Client: My target is an ATP-binding protein from Shewanella: MSNIKTFSSCTSDLKNIREFVEHACHDFPFSDAKVNEIVLAVDEACANVIRHGYHMSSKGCLEIEISSNDQHALFVIKDVCSQITDKQLIPKENDLCKPGGLGLCLIHYVAETVRLIPHKGEGNWLELTVKFE

My starting minibinder is: MSLKLDGPVLITVGGRTYAAFPPPPGEDGDQWFLFPTAFPDDDLDKRVTALIRRDPDDPDQLVAIVQRGGDPPLVELDDEPDPLEVVAAVEAA

How does it sit?

Consultant: The structures and binding effects here are all computed, and would need experiments to confirm them. Binder Phe21, on strand 2, lies against target Leu40, Leu106 and Tyr109, and the binder's loops supply the rest. Pro8 and Pro22 meet target Tyr109, Phe39 rests on target Arg18 and Leu40, and Leu44 nestles among target Thr11, Ala47, Ile50, Arg51 and Met56. Binder Asp42 and Arg47 form salt bridges with target Arg18 and Asp43, respectively.

Client: True or false: changing leucine 44 to arginine, alanine 50 to leucine and leucine 51 to isoleucine loosens binding.

Consultant: True, predicted binding is weaker, and no reliable pose emerges. Arginine may suit Leu44's partly nonpolar site poorly, especially beside target Arg51. The other mutations, at strand 4 positions that only grazed target Leu102, could also contribute.

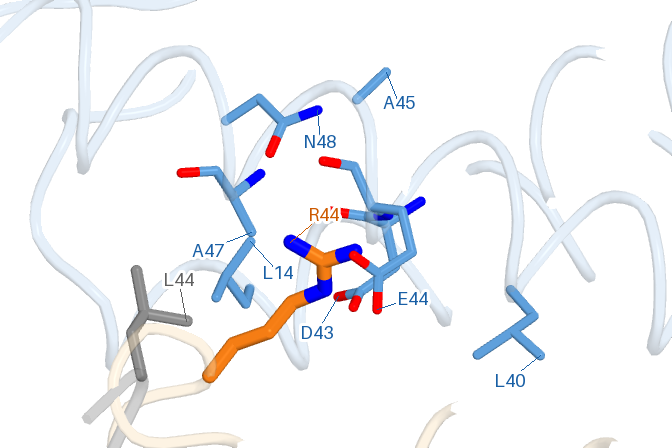
Leucine 44 to arginine, overlaid on the earlier pose near target Asp43, Glu44 and Ala47, with the old side chain gray, the new one orange and target residues blue. Throughout, dashed lines are the polar contacts of just the one model drawn; the discussion ignores those that don't recur across predictions.

Client: Is binding enhanced by alanine 38 to aspartate?

Consultant: No, it is essentially unaltered in the prediction. Neither residue makes steady target contact from this loop, and the starting design remains the current lead.

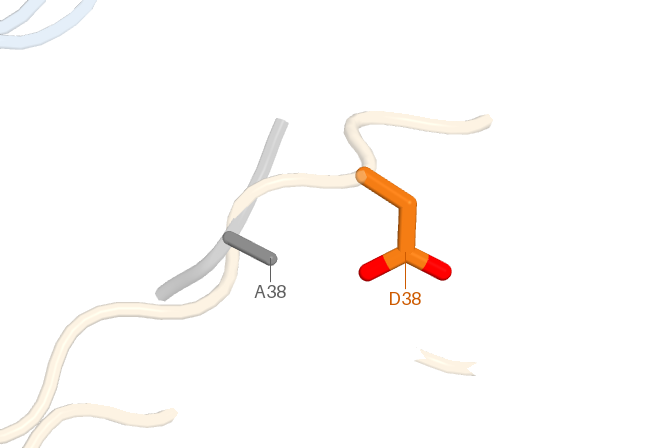
Alanine 38 to aspartate, with the old binder overlaid on the new pose and no target residue close enough to draw.

Client: What happens to affinity with leucine 44 to isoleucine, aspartate 45 to glutamate and arginine 68 to glutamine?

Consultant: Computed affinity falls, and the placement becomes uncertain. Of these loop residues, only Leu44 had substantial contacts, including a backbone hydrogen bond to target Arg51. Isoleucine's different branching might fit badly, though this variant cannot isolate that effect.

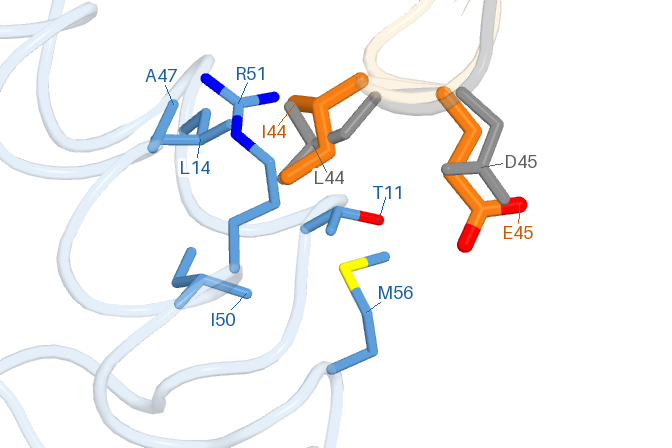
Leucine 44 to isoleucine and aspartate 45 to glutamate, near target Thr11, Ala47 and Arg51.

Client: What affinity change is expected from threonine 49 to lysine, leucine 51 to valine and proline 72 to glutamate?

Consultant: None to speak of. On strand 4, Lys49 gains a salt bridge to target Glu44, and both it and Val51 settle against target Leu102, which their predecessors only brushed. Loop residue Glu72 finds no steady partner. Extra contacts need not improve a design, and these mutations are left behind.

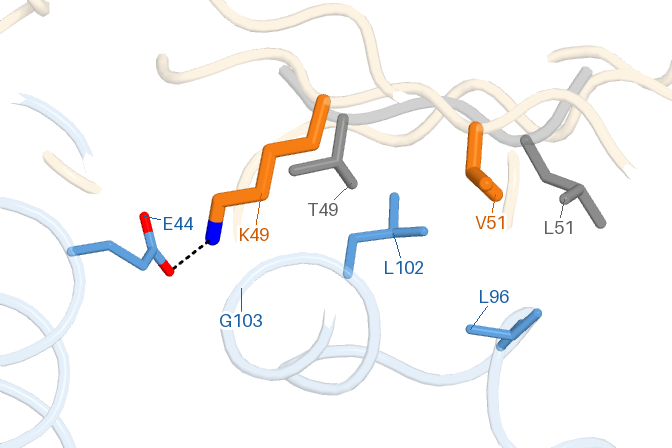
Leucine 51 to valine and threonine 49 to lysine, near target Glu44 and Leu102.

Client: Would alanine 19 to valine, proline 24 to leucine and aspartate 71 to glutamate be a gain or a loss?

Consultant: Neither, as modelled. Loop residue Leu24 reaches target His108 and Tyr109, whereas proline only skimmed target Cys105. Position 19 on strand 2 stays marginal, and loop position 71 stays out of steady contact.

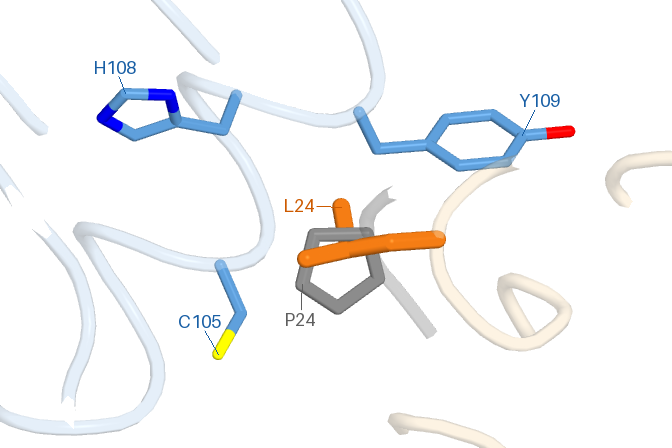
Proline 24 to leucine, near target Cys105, His108 and Tyr109.

Client: True or false: the phenylalanine 33 to glutamate variant binds less tightly than the current lead.

Consultant: True, it is predicted to bind less tightly, with no dependable pose. Phe33 has no steady target contact in the current lead, so lost contacts don't explain this. Replacing a hydrophobic ring with a charge may unsettle strand 3.

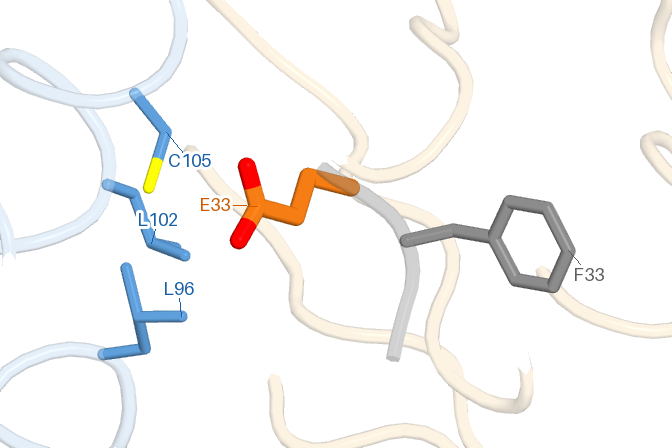
Phenylalanine 33 to glutamate, near target Leu96, Leu102 and Cys105.

Client: Does glycine 70 to phenylalanine enhance binding?

Consultant: No, modelled binding is diminished and the docking is unclear. Gly70 only grazes target Arg51. Its loop may need glycine's backbone freedom, or lack room for a ring.

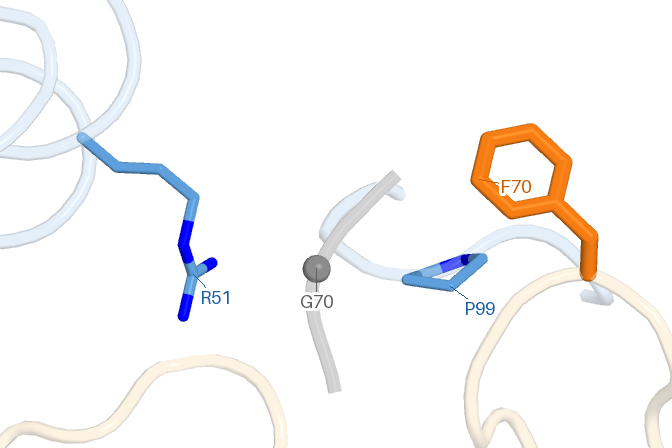
Glycine 70 to phenylalanine, overlaid on the earlier pose near target Arg51 and Pro99.

Client: What happens to affinity when proline 72 to glutamate is introduced alone?

Consultant: Predicted affinity rises sharply, making this the current lead. Glu72 lightly brushes target Pro99 and Gly100, where proline had no steady contact. Elsewhere, binder Phe33 now meets target Leu106, and binder Leu51 meets target Leu102. Replacing the rigid proline may let the binder seat better. The same mutation brought no gain alongside Lys49 and Val51, so its benefit appears to depend on context.

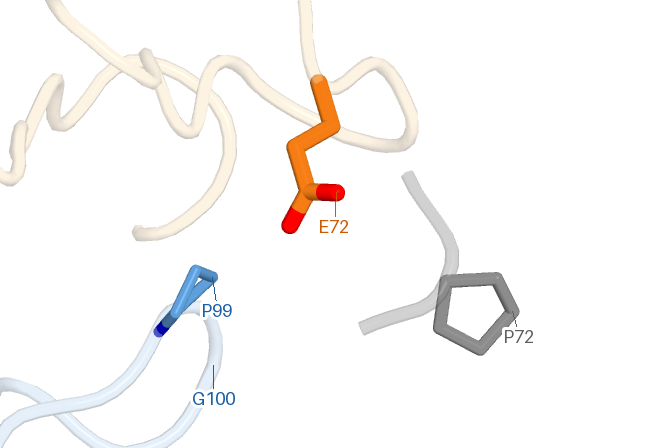
Proline 72 to glutamate, with the old binder overlaid on the new pose near target Pro99 and Gly100.

Client: What is the expected affinity change for proline 8 to isoleucine, leucine 10 to glutamine and phenylalanine 35 to leucine?

Consultant: A large decrease, with no trustworthy pose. In the current lead, Phe35 on strand 3 covers target Glu44, Leu102, Gly103 and Leu106, a patch that leucine may underfill. However, Pro8 touched target Tyr109, and Leu10 on strand 1 might support the fold, so the cause is unresolved.

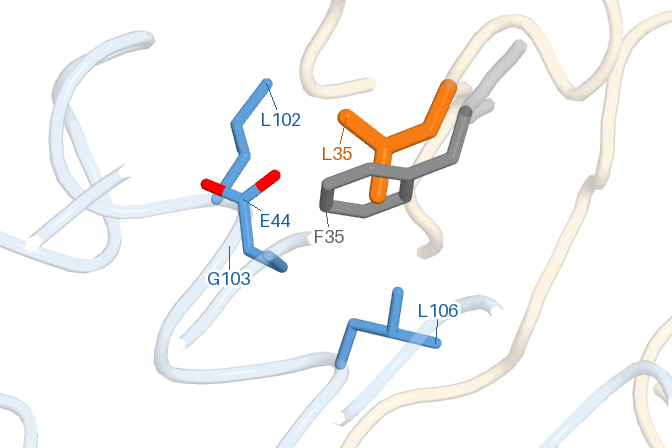
Phenylalanine 35 to leucine, near target Glu44, Leu102, Gly103 and Leu106.

Client: Would tyrosine 18 to arginine be a gain or a loss?

Consultant: A heavy predicted loss, leaving the binder without a clear placement. Tyr18 has no steady target contact, so the interface offers no explanation. Its ring may brace strand 2 within the binder.

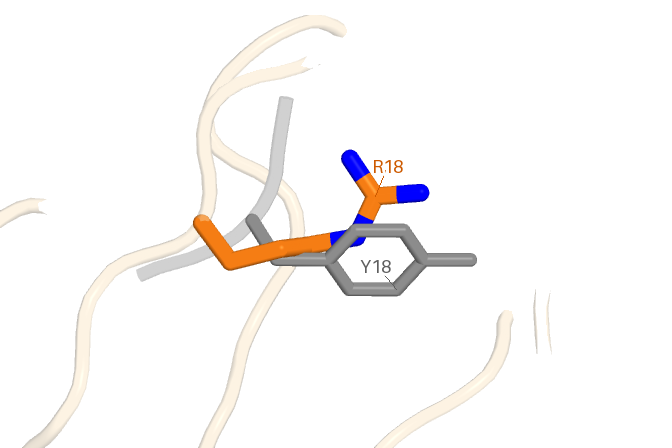
Tyrosine 18 to arginine, with no target residue close enough to draw.

Client: True or false: glycine 7 to glutamate, tryptophan 32 to tyrosine and glutamine 67 to glutamate together weaken binding.

Consultant: False; computed binding is far tighter, and all three join Glu72 in the current lead. On strand 5, Gln67 scarcely reached target Gly100, but Glu67 lies against it and hydrogen-bonds to its backbone. Glycine leaves its backbone accessible, which suits a carboxylate. Binder Glu27 and Glu72 also gain contact with target Asn94 and Pro99, respectively, while binder Phe35 and Leu51 shed some contacts. Loop position 7 still only grazes target Tyr109, and position 32 on strand 3 has no steady partner. Glu67 is a plausible contributor, but the credit belongs to the set.

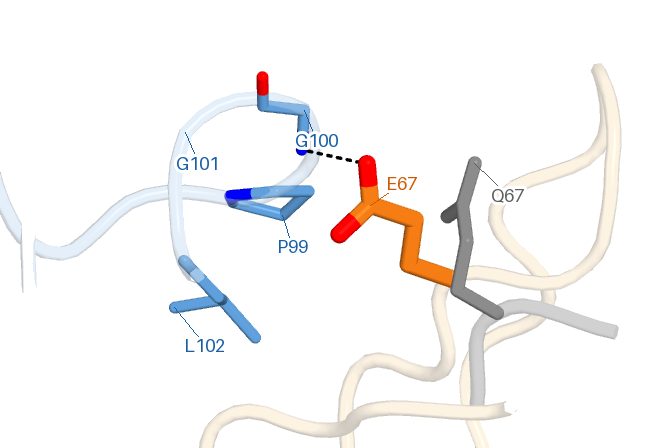
Glutamine 67 to glutamate, near target Pro99, Gly100, Gly101 and Leu102.

Client: Is binding enhanced by phenylalanine 35 to glutamate?

Consultant: No, it is greatly diminished in the prediction, and no convincing pose remains. The ring lay on target Glu44, Gly103 and Leu106. Glutamate probably sacrifices nonpolar packing while bringing a negative charge near another.

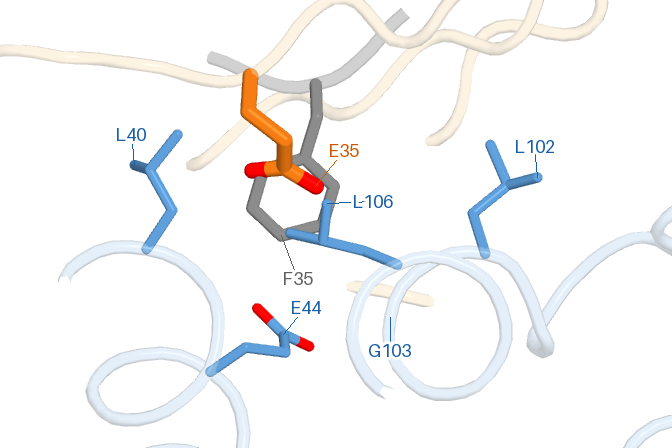
Phenylalanine 35 to glutamate, near target Leu40, Glu44 and Leu106.

Client: What happens to affinity with leucine 51 to asparagine?

Consultant: Modelled affinity holds steady. Asn51 keeps contact with target Leu102 but loses target Cys97, while other contacts come and go. This strand position seems to tolerate a polar residue, though the current lead keeps leucine.

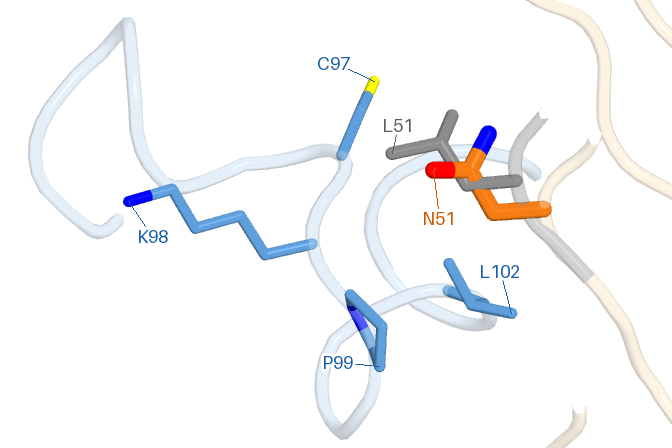
Leucine 51 to asparagine, near target Cys97 and Leu102.

Client: What change should I expect from phenylalanine 21 to leucine?

Consultant: A large decrease in predicted affinity. Phe21 spans target Leu40, Leu106 and Tyr109, whereas leucine retains only Tyr109. Binder Phe35 and Phe39 lose contacts too, although Glu67 gains some. Being hydrophobic is apparently insufficient here without the ring's reach and breadth.

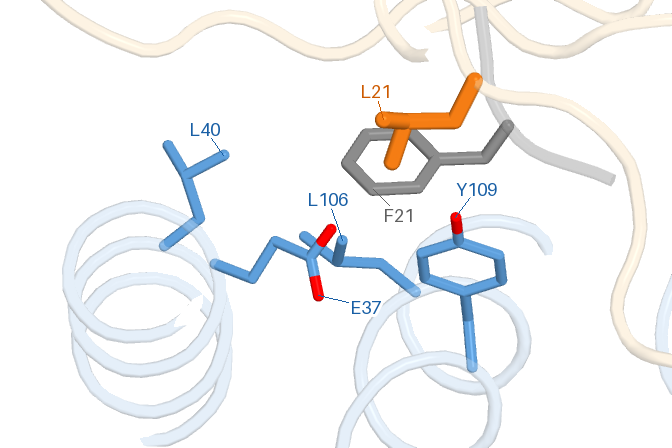
Phenylalanine 21 to leucine, near target Leu40, Leu106 and Tyr109.

Client: Is proline 24 to isoleucine a gain or a loss?

Consultant: A large computed loss. In the current lead, Pro24 tucks against target Cys97, Cys105, His108 and Tyr109. Isoleucine merely skims Cys105, and the binder shifts. Leucine was tolerated here in an earlier combination, when proline made little contact, so the cost may reflect the snugger fit or isoleucine's branching close to the backbone.

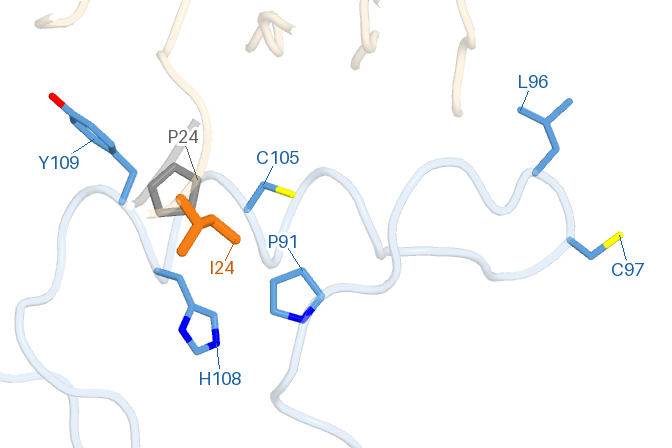
Proline 24 to isoleucine, near target Cys97, Cys105, His108 and Tyr109.

Client: True or false: the variant with proline 22 to aspartate, glutamate 27 to tyrosine and threonine 49 to arginine binds less tightly.

Consultant: True, far less tightly by prediction. Asp22 largely gives up proline's contact with target Tyr109. At loop position 27, tyrosine moves the hydrogen bond from the backbone of target Asn94 to that of Leu96, and loses packing against Asn94 and Cys97. Binder Pro8 and Pro24 also lose contacts. Arg49 adds a salt bridge to target Glu44 without rescuing the combination, and no single mutation can be blamed.

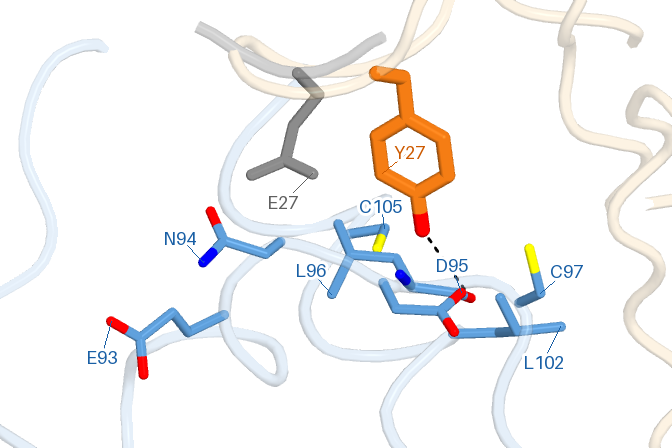
Glutamate 27 to tyrosine, near target Asn94, Leu96 and Cys97.

Client: Does glutamate 72 to methionine enhance binding?

Consultant: No, predicted binding is about the same, so glutamate stays. Both side chains rest on target Pro99. That suggests the earlier gain owed more to removing proline, or adding reach, than to charge.

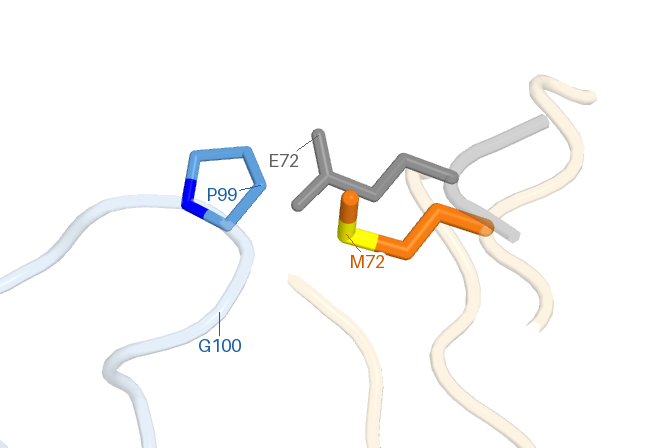
Glutamate 72 to methionine, near target Pro99 and Gly100.

Client: Which design comes out best overall?

Consultant: The one carrying glycine 7 to glutamate, tryptophan 32 to tyrosine, glutamine 67 to glutamate and proline 72 to glutamate. It is predicted to bind far better than the start, with a confidently modelled interface.

Its sequence is: MSLKLDEPVLITVGGRTYAAFPPPPGEDGDQYFLFPTAFPDDDLDKRVTALIRRDPDDPDQLVAIVERGGDEPLVELDDEPDPLEVVAAVEAA

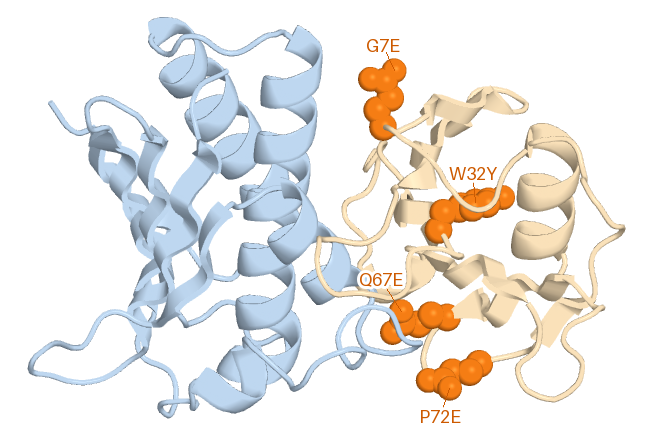
The final complex, with the target pale blue, the binder pale orange and side chains that differ from the start as orange spheres.

Client: What does this target want from a binder?

Consultant: The predictions favor an aromatic strand face against the target's helices, with binder Phe21, Phe33 and Phe35 covering the surface around target Leu40, Leu102, Leu106 and Tyr109. Compact prolines at binder positions 8, 22 and 24 gather around that tyrosine, with the clearest evidence for Pro24. Binder Phe39, Leu44 and the salt bridges from Asp42 and Arg47 persist, though none is tested alone.

Along the target loop from Asn94 to Gly100, the favored design makes backbone hydrogen bonds through binder Glu27 and Glu67, while either glutamate or methionine serves at binder position 72.

The predictions disfavor glutamate at binder positions 33 and 35, leucine at 21, isoleucine at 24 and a bulky ring at 70. They also favor keeping binder Tyr18, despite its lack of steady target contact.